Designing a minibinder against a RatA family toxin

How can a small helical protein cover an oily surface bordered by charged groups? That is the problem posed by this site on a type II toxin-antitoxin system RatA family toxin from Natroniella, whose sequence here may represent a single domain. A hydrophobic loop and helix lie near lysines and an aspartate, and burying nonpolar side chains is favorable only if they fit and leave polar groups satisfied. All structures and binding outcomes described here come from computation, not measurement.

The target sequence is: MPTVKESIVVQGDIEQAYQLAKDMESYPDFMPNVINVDLVKEAKNETITSWITEVDGKKICWKERDIFNDAEYEIIYQQLSGDLKEFNGRWKLESLAQGTKISLTVNFEFGIPMLSSLLHPILKKKVANNSRSMLEAIKKQIESDSRQCS

The starting binder, 94 residues long, is: NIEEPLEILKQLLFVPKLLFDEDDVEFFAELRELAGKYAVLIAAAKEATSDPDSEELIEALAQFAEELAAFIAEAIIEKLRRERRRRRRRRRRR

Computed backbone of the complex, before any changes:
């Protein structure tokens, strides 16, 4: 199963950054590739959301379960249904001396074993670029003067 | 069972949306022609049996998945070759 790991350092408080990462319904407001996120179901430390994103002009849709481990600044996510065979991973935040590190891990599978050697490098690059774009959007949002104050 | 070839086909029909766009008109024309060929074969297999898990239907779907995978692999390789040739020509002119 291919895995992409991306990270970024933001100049902001870890609690502020974690609350922004958790607020997935707001992602369409500031992430260029996220078109819509609707809350389907909410429980203690867990949500189910419905996503529409755009990659290279093409819409990708799925339902996602997110489990929030607030004590560890961690979000575990998995696709419940959608356009990919498998799509899961985690967000992890860590305090640094000079900011907050945000790491996003994506595990994914298209379920086409006869094409895996051809597709994995191509699709890993697309997933990595999309993951980087999301992290950069969070960084920009936090580092604006209006967002650095709790 | 029939679920495996159906899932492979679902992904084979989805993946080109990530790799090809409206400018790839020949790719989509050939994809439609291939899908049409196998739609006839799949319909004939369904008519021969009322069992949705019949071996004939499963085999027809698996044949489609294999041929579709080969077509998509060749199309990806050709698209990458064209992109390399286009970049080389631009560098020579500049």
């Amino acid at each position: 199963m291919p895995t992409v790991k991306e990270s970024i350092v933001v100049q902001g408080d870890i609690e502020q950054a974690y609350q922004l990462a958790k607020d997935m319904e707001s992602y369409p407001d500031f992430m260029p590739n996220v078109i819509n996120v609707d809350l389907v179901k909410e429980a203690k430390n867990e949500t189910i959301t419905s996503w529409i994103t755009e990659v290279d002009g093409k819409k990708i849709c799925w339902k996602e379960r997110d489990i929030f481990n607030d004590a560890e600044y961690e979000i575990i996510y998995q696709q419940l249904s959608g356009d990919l065979k498998e799509f899961n991973g985690r967000w992890k935040l860590e305090s640094l001396a000079q900011g907050t590190k945000i790491s996003l891990t994506v595990n994914f599978e298209f379920g086409i074993p006869m094409l895996s050697s051809l597709l994995h490098p191509i699709l890993k690059k697309k997933v990595a670029n999309n993951s980087r774009s999301m992290l950069e959007a969070i960084k920009k949002q936090i580092e604006s003067d209006s967002r650095q104050c709790s | 069972n029939i679920e495996e070839p159906l899932e492979i086909l679902k992904q084979l029909l989805f993946v080109p949306k990530l790799l090809f766009d409206e400018d790839d008109v020949e790719f989509f024309a050939e994809l439609r022609e291939l899908a049409g060929k196998y739609a006839v074969l799949i319909a004939a297999a369904k008519e021969a049996t009322s069992d949705p898990d019949s071996e004939e239907l499963i085999e027809a779907l698996a044949q489609f998945a294999e041929e579709l995978a080969a077509f998509i692999a060749e199309a990806i390789i050709e698209k990458l070759r064209r992109e390399r040739r286009r970049r080389r020509r631009r560098r020579r002119r500049r």

The binder's first helix lies across the target's strand residue Ile60 and loop residues Asp83, Phe110 and Ile112. Its third helix meets the target's Met114, Leu115 and Leu118. Every mutation is in the binder, and each mutant is built from and compared with the running best, initially the starting design.

What does p.Gln11Ala + p.Leu80Gln do? Gln11, in the first helix, hydrogen-bonds to the backbone of target Asp83 and rests against target Phe110 and Ile112, while Leu80, in the third, only grazes target Ile122. The mutant is predicted to bind better and becomes the running best. Ala11 keeps just the Ile112 contact, Gln80 still grazes Ile122, and binder Lys10 loses its hydrogen bond to the backbone of target Gly82. Lost contacts do not explain a gain. A small, helix-friendly alanine may suit the oily loop better than an amide, but the two mutations cannot be separated.

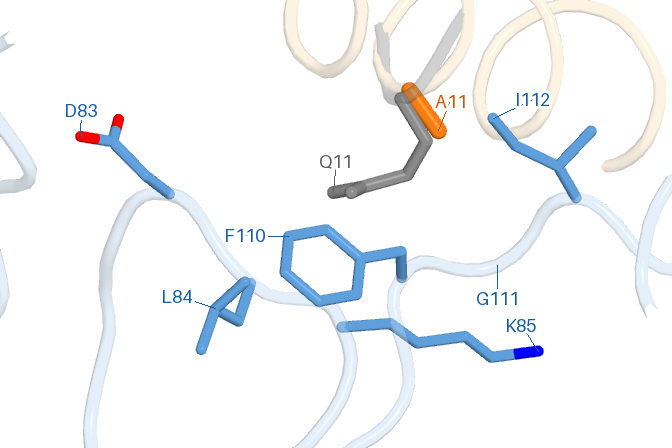
The p.Gln11Ala mutation near target Asp83, Phe110 and Ile112, with the old side chain gray, the new one orange and target residues blue. Each close-up shows one of several predicted models, with close polar atoms joined by dashes; the text follows the consensus of the predictions, so the two can differ.

How does p.Leu12Ile + p.Lys17Pro fare? Both positions are in the first helix, where Leu12 leans on target Ile112 and Lys17 brushes target Lys58. The result is a large predicted loss, with no reliable binding pose. Either change could strain the helix: isoleucine branches close to the backbone, and proline lacks the amide hydrogen used in helical hydrogen bonds.

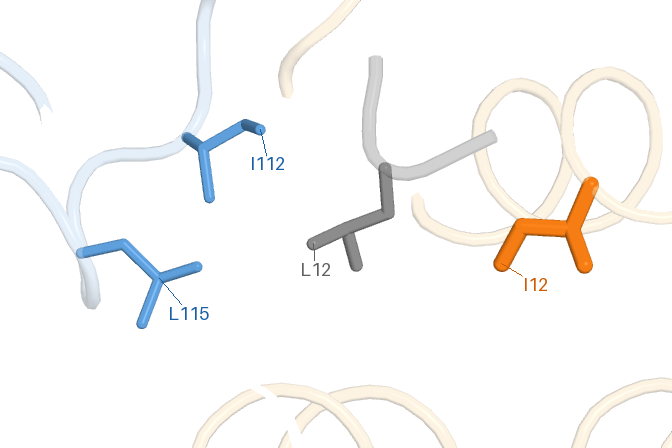
The p.Leu12Ile mutation, laid onto the earlier design's pose, beside target Ile112 and Leu115.

What follows from p.Ala73Gly + p.Ile76Val + p.Arg94Gln? In the third helix, Ala73 skims target Leu115 and Leu118, and Ile76 sits against Leu118; Arg94, at the chain's end, has no lasting target contact. A predicted gain makes this the running best. Gly73 stays marginal, Gln94 stays free, and Val76 touches target Leu119 as well as Leu118. In the first helix, Lys10 regains its hydrogen bond, Lys17 and Leu18 settle against target Lys58 and Leu123 respectively, and Val15 leaves target Leu119. Smaller side chains may let the binder seat differently against the target's leucines, though no single mutation can take the credit.

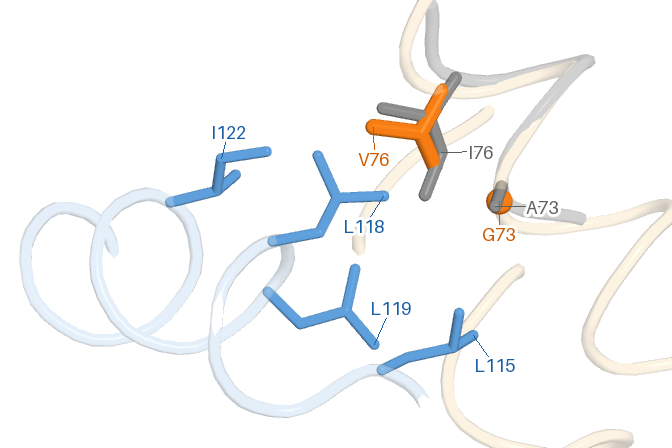
The p.Ile76Val and p.Ala73Gly mutations facing target Leu115, Leu118, Leu119 and Ile122.

What happens with p.Lys10Glu + p.Ala11Leu? Lys10 donates a hydrogen bond to the backbone of target Gly82, and Ala11 nestles against target Gly111 and Ile112. This mutant is predicted to bind far worse and cannot be placed with confidence. Glutamate may be repelled by nearby target Asp83, or leucine may fit the loop poorly. The missing hydrogen bond alone is an unlikely cause, since the first mutant improved without it.

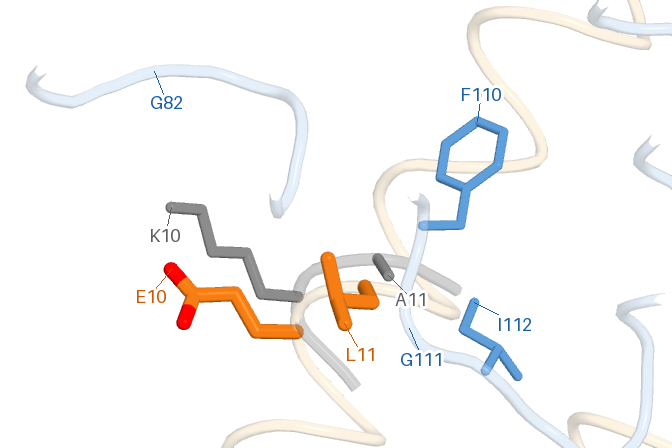
The p.Ala11Leu and p.Lys10Glu mutations near target Gly82, Phe110, Gly111 and Ile112.

And p.Lys17Pro + p.Ala45Gly? Lys17 now lies against target Lys58, while Ala45, in the second helix, makes no consistent target contact. The pair is predicted to bind better and is carried forward as the running best. Pro17 keeps the Lys58 contact, binder Phe14 and Leu18 join it there, and binder Leu19 reaches target Leu119. Lys10 loses its hydrogen bond, and Ala11 leaves target Gly111. Removing a positive charge beside Lys58 plausibly helps nonpolar groups gather along that lysine's hydrocarbon stem, although Gly45 may contribute indirectly. Proline is tolerated here, which shifts suspicion for the earlier loss toward Ile12.

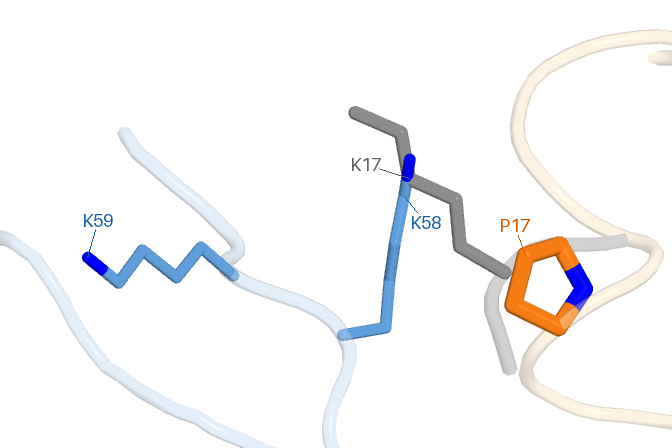
The p.Lys17Pro mutation beside target Lys58 and Lys59.

What is the effect of p.Phe14Leu + p.Glu55Pro? Phe14, in the first helix, spans target Lys58, Ile60, Asp83 and Phe110; Glu55, in the third, has no regular partner on the target. A predicted loss follows. Leu14 keeps the other contacts but misses Ile60, and binder Leu19 parts from target Leu123. Leucine probably fills this space less well than a flat aromatic ring, though Pro55 could also disturb its own helix.

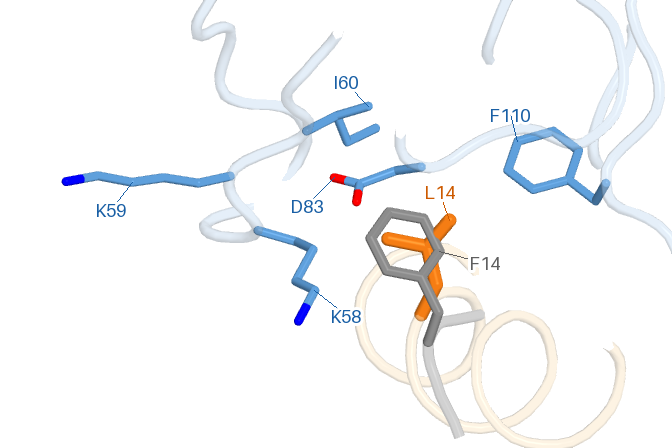
The p.Phe14Leu mutation among target Lys58, Ile60, Asp83 and Phe110.

How about p.Phe14Leu + p.Ser50Pro + p.Ile72Leu? Phe14 has the same partners, Ser50 is a loop residue without sustained target contact, and Ile72, in the third helix, touches target Leu115. Predicted binding is far worse, and no dependable pose emerges. Because Leu14 kept a pose in the previous mutant, reshaping the Leu115 contact or stiffening the loop may add to the damage.

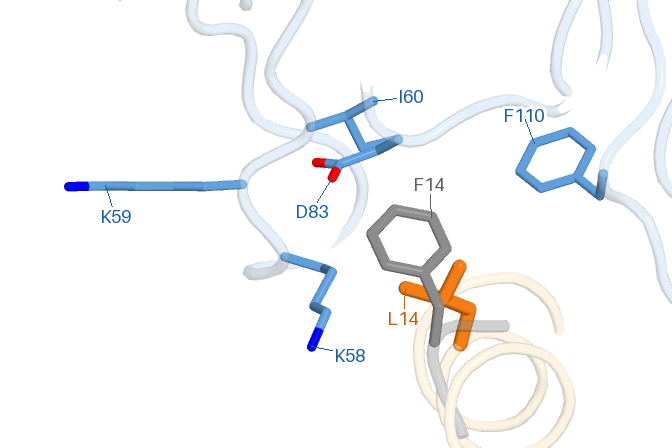
The p.Phe14Leu mutation, shown with target Lys58, Lys59, Ile60, Asp83 and Phe110.

What comes of p.Leu9Ile + p.Leu12Ile + p.Phe14Leu, all in the first helix? Leu9 does not regularly meet the target, Leu12 contacts target Ile112, and Phe14 bridges target Ile60 and Phe110. The predicted loss is large, leaving the binder's position uncertain. Isoleucine favors helices less than leucine does, so two such swaps could unsettle the main binding helix just as its aromatic contact is removed.

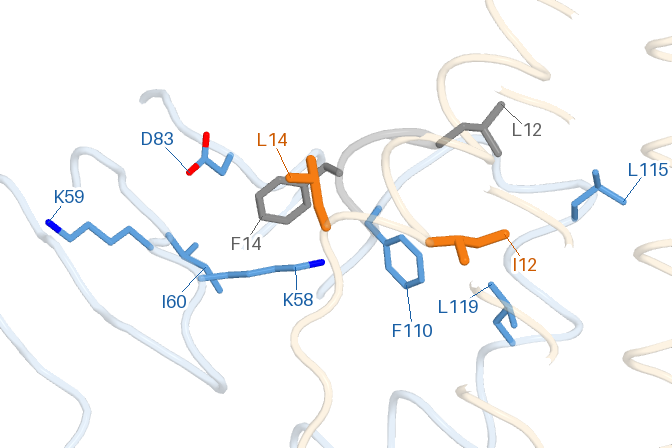
The p.Phe14Leu and p.Leu12Ile mutations with target Lys58, Ile60, Phe110, Leu115 and Leu119.

Where does p.Phe14Trp + p.Gln80Met lead? Phe14 sits among target Lys58, Ile60, Asp83 and Phe110, and Gln80 makes glancing contact with target Leu118 and Ile122. The mutant is predicted to bind worse. Trp14 retains Asp83 and Phe110 but loses the strand residues Lys58 and Ile60, while Met80 remains peripheral. With both a smaller and a larger replacement missing Ile60, the likely requirement is phenylalanine's particular shape.

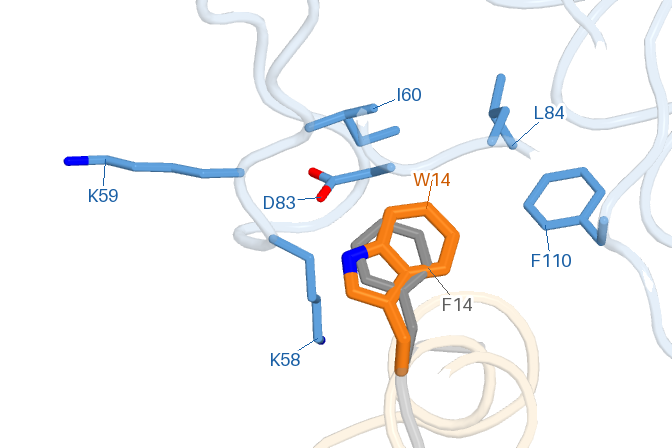
The p.Phe14Trp mutation near target Lys58, Ile60, Asp83, Leu84 and Phe110.

What does p.Leu12Ile + p.Leu41Val bring? Leu12 rests on target Ile112, whereas Leu41, in the second helix, forms no persistent target contact. It brings a large predicted loss and no trustworthy pose. Ile12 is again a suspect, since moving the branch may spoil the fit against the target loop, but Val41 could weaken the binder's fold.

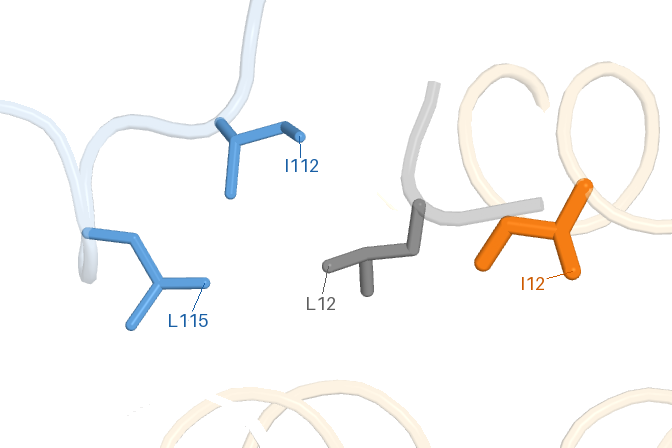
The p.Leu12Ile mutation, overlaid on the earlier design's pose, with target Ile112 and Leu115.

How does the binder respond to p.Lys10Val + p.Glu66Asp? Lys10 now only brushes target Gly82, and Glu66, in the third helix, is just within reach of target Met114. It is predicted to bind far worse, with no convincing placement. Such faint contacts do not explain so large an effect. Both replacements are poorer helix formers, and Lys10 may offer a useful charge near target Asp83.

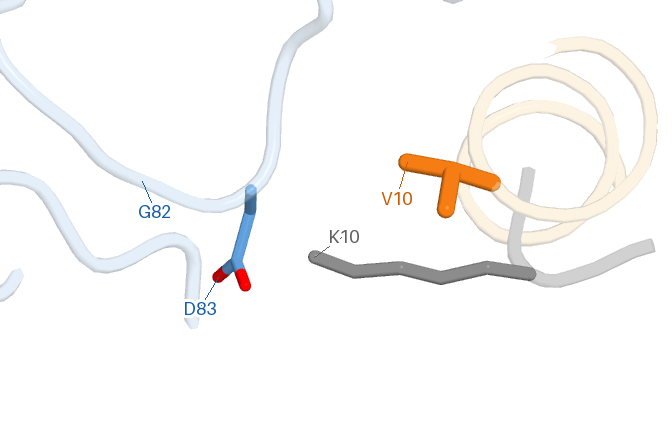
The p.Lys10Val mutation, placed on the earlier design's pose, near target Gly82 and Asp83.

What about p.Leu12Ile + p.Ala75Gly? Leu12 adjoins target Ile112, and Ala75, in the third helix, has no stable contact with the target. Here the prediction is a large loss, without a credible pose. Glycine may loosen the third helix, but the recurrence of Ile12 offers a simpler explanation.

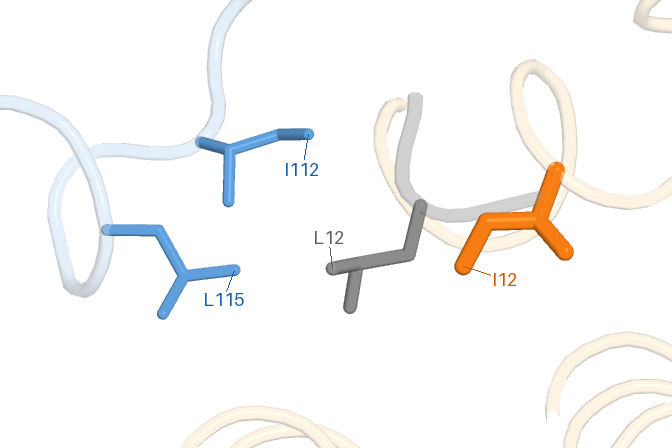
The p.Leu12Ile mutation, superimposed on the earlier design's pose, next to target Ile112 and Leu115.

What results from p.Leu12Ile + p.Asp53Glu + p.Glu66Arg? Leu12 meets target Ile112, loop residue Asp53 lacks a lasting target partner, and Glu66 grazes target Met114. This combination is predicted to bind far worse, and its pose is unresolved. The charge reversal at position 66 may matter. Still, every mutant containing Ile12 shows a large predicted loss, which strongly suggests a need for leucine's shape, although the change is never tested alone.

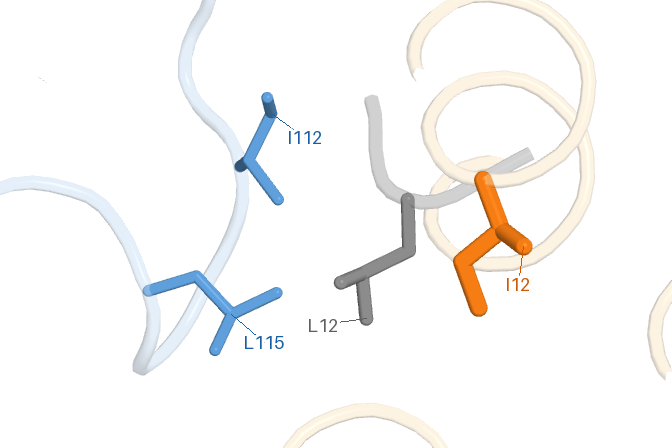
The p.Leu12Ile mutation close to target Ile112 and Leu115.

How does p.Ile8Val + p.Ala11Tyr compare? In the first helix, Ile8 covers target Pro113 and Met114, and Ala11 touches target Ile112. The outcome is a predicted loss. Val8 keeps only Met114, while Tyr11 spreads across target Leu84, Lys85, Phe110, Gly111 and Ile112, and binder Glu7 forms a salt bridge with Lys85. However, binder Phe14 loses target Phe110, and binder Leu18 loses target Leu123. The tyrosine may displace more valuable packing than it adds, and the shorter Val8 may share the blame.

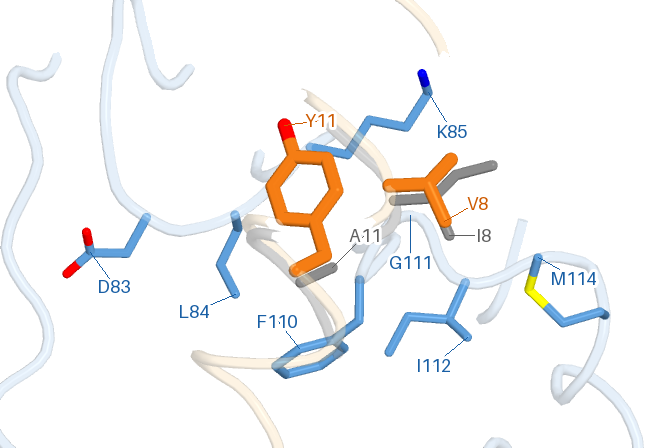
The p.Ala11Tyr and p.Ile8Val mutations with target Leu84, Lys85, Phe110, Ile112 and Met114.

What does p.Leu19Phe + p.Ala69Gly change? Leu19, in the first helix, fits against the target helix at Leu119, Ile122 and Leu123, and Ala69, in the third, meets target Met114 and Leu115. Binding is predicted to be far worse, with no reliable arrangement of the complex. A rigid ring may crowd the target helix, while glycine removes a contacting methyl group and adds flexibility; either could be responsible.

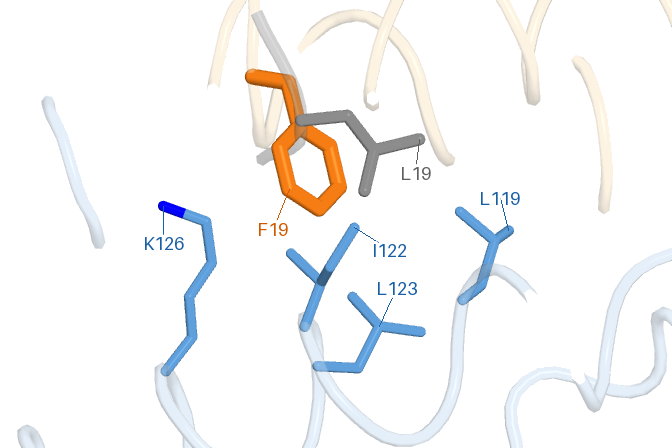
The p.Leu19Phe mutation facing target Leu119, Ile122, Leu123 and Lys126.

The best design overall is therefore the fifth mutant, which has a confidently modelled interface and is predicted to bind far better than the start. It carries p.Gln11Ala + p.Lys17Pro + p.Ala45Gly + p.Ala73Gly + p.Ile76Val + p.Leu80Gln + p.Arg94Gln.

Its sequence is: NIEEPLEILKALLFVPPLLFDEDDVEFFAELRELAGKYAVLIAAGKEATSDPDSEELIEALAQFAEELAAFIGEAVIEKQRRERRRRRRRRRRQ

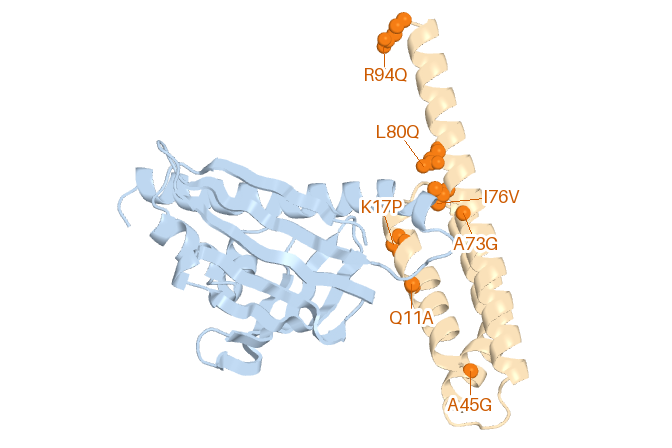
The whole final complex, with the target pale blue, the binder pale orange and side chains that differ from the start as orange spheres.

What, then, does this target want? The predictions favor a closely fitted nonpolar face, mostly on the binder's first helix. Ile8, a small Ala11, Leu12 and Val15 line the target loop from Phe110 to Met114. Phe14 bridges target Ile60 and Phe110, an uncharged Pro17 joins Leu18 at target Lys58, and Leu18 and Leu19 meet the target helix around Leu123. On the binder's third helix, compact aliphatic side chains at Ala69, Ile72, Val76 and Ile77 cover target Met114, Leu115 and Leu118.

Since mutations always come in groups, the warnings are inferences. The predictions argue most consistently against isoleucine at binder position 12, and also against leucine or tryptophan at 14, larger residues at 11, and glutamate or valine at 10. Phe19 and Gly69 are disfavored as a pair. Throughout, they favor preserving the hydrophobic fit over simply adding bulk or polar contacts.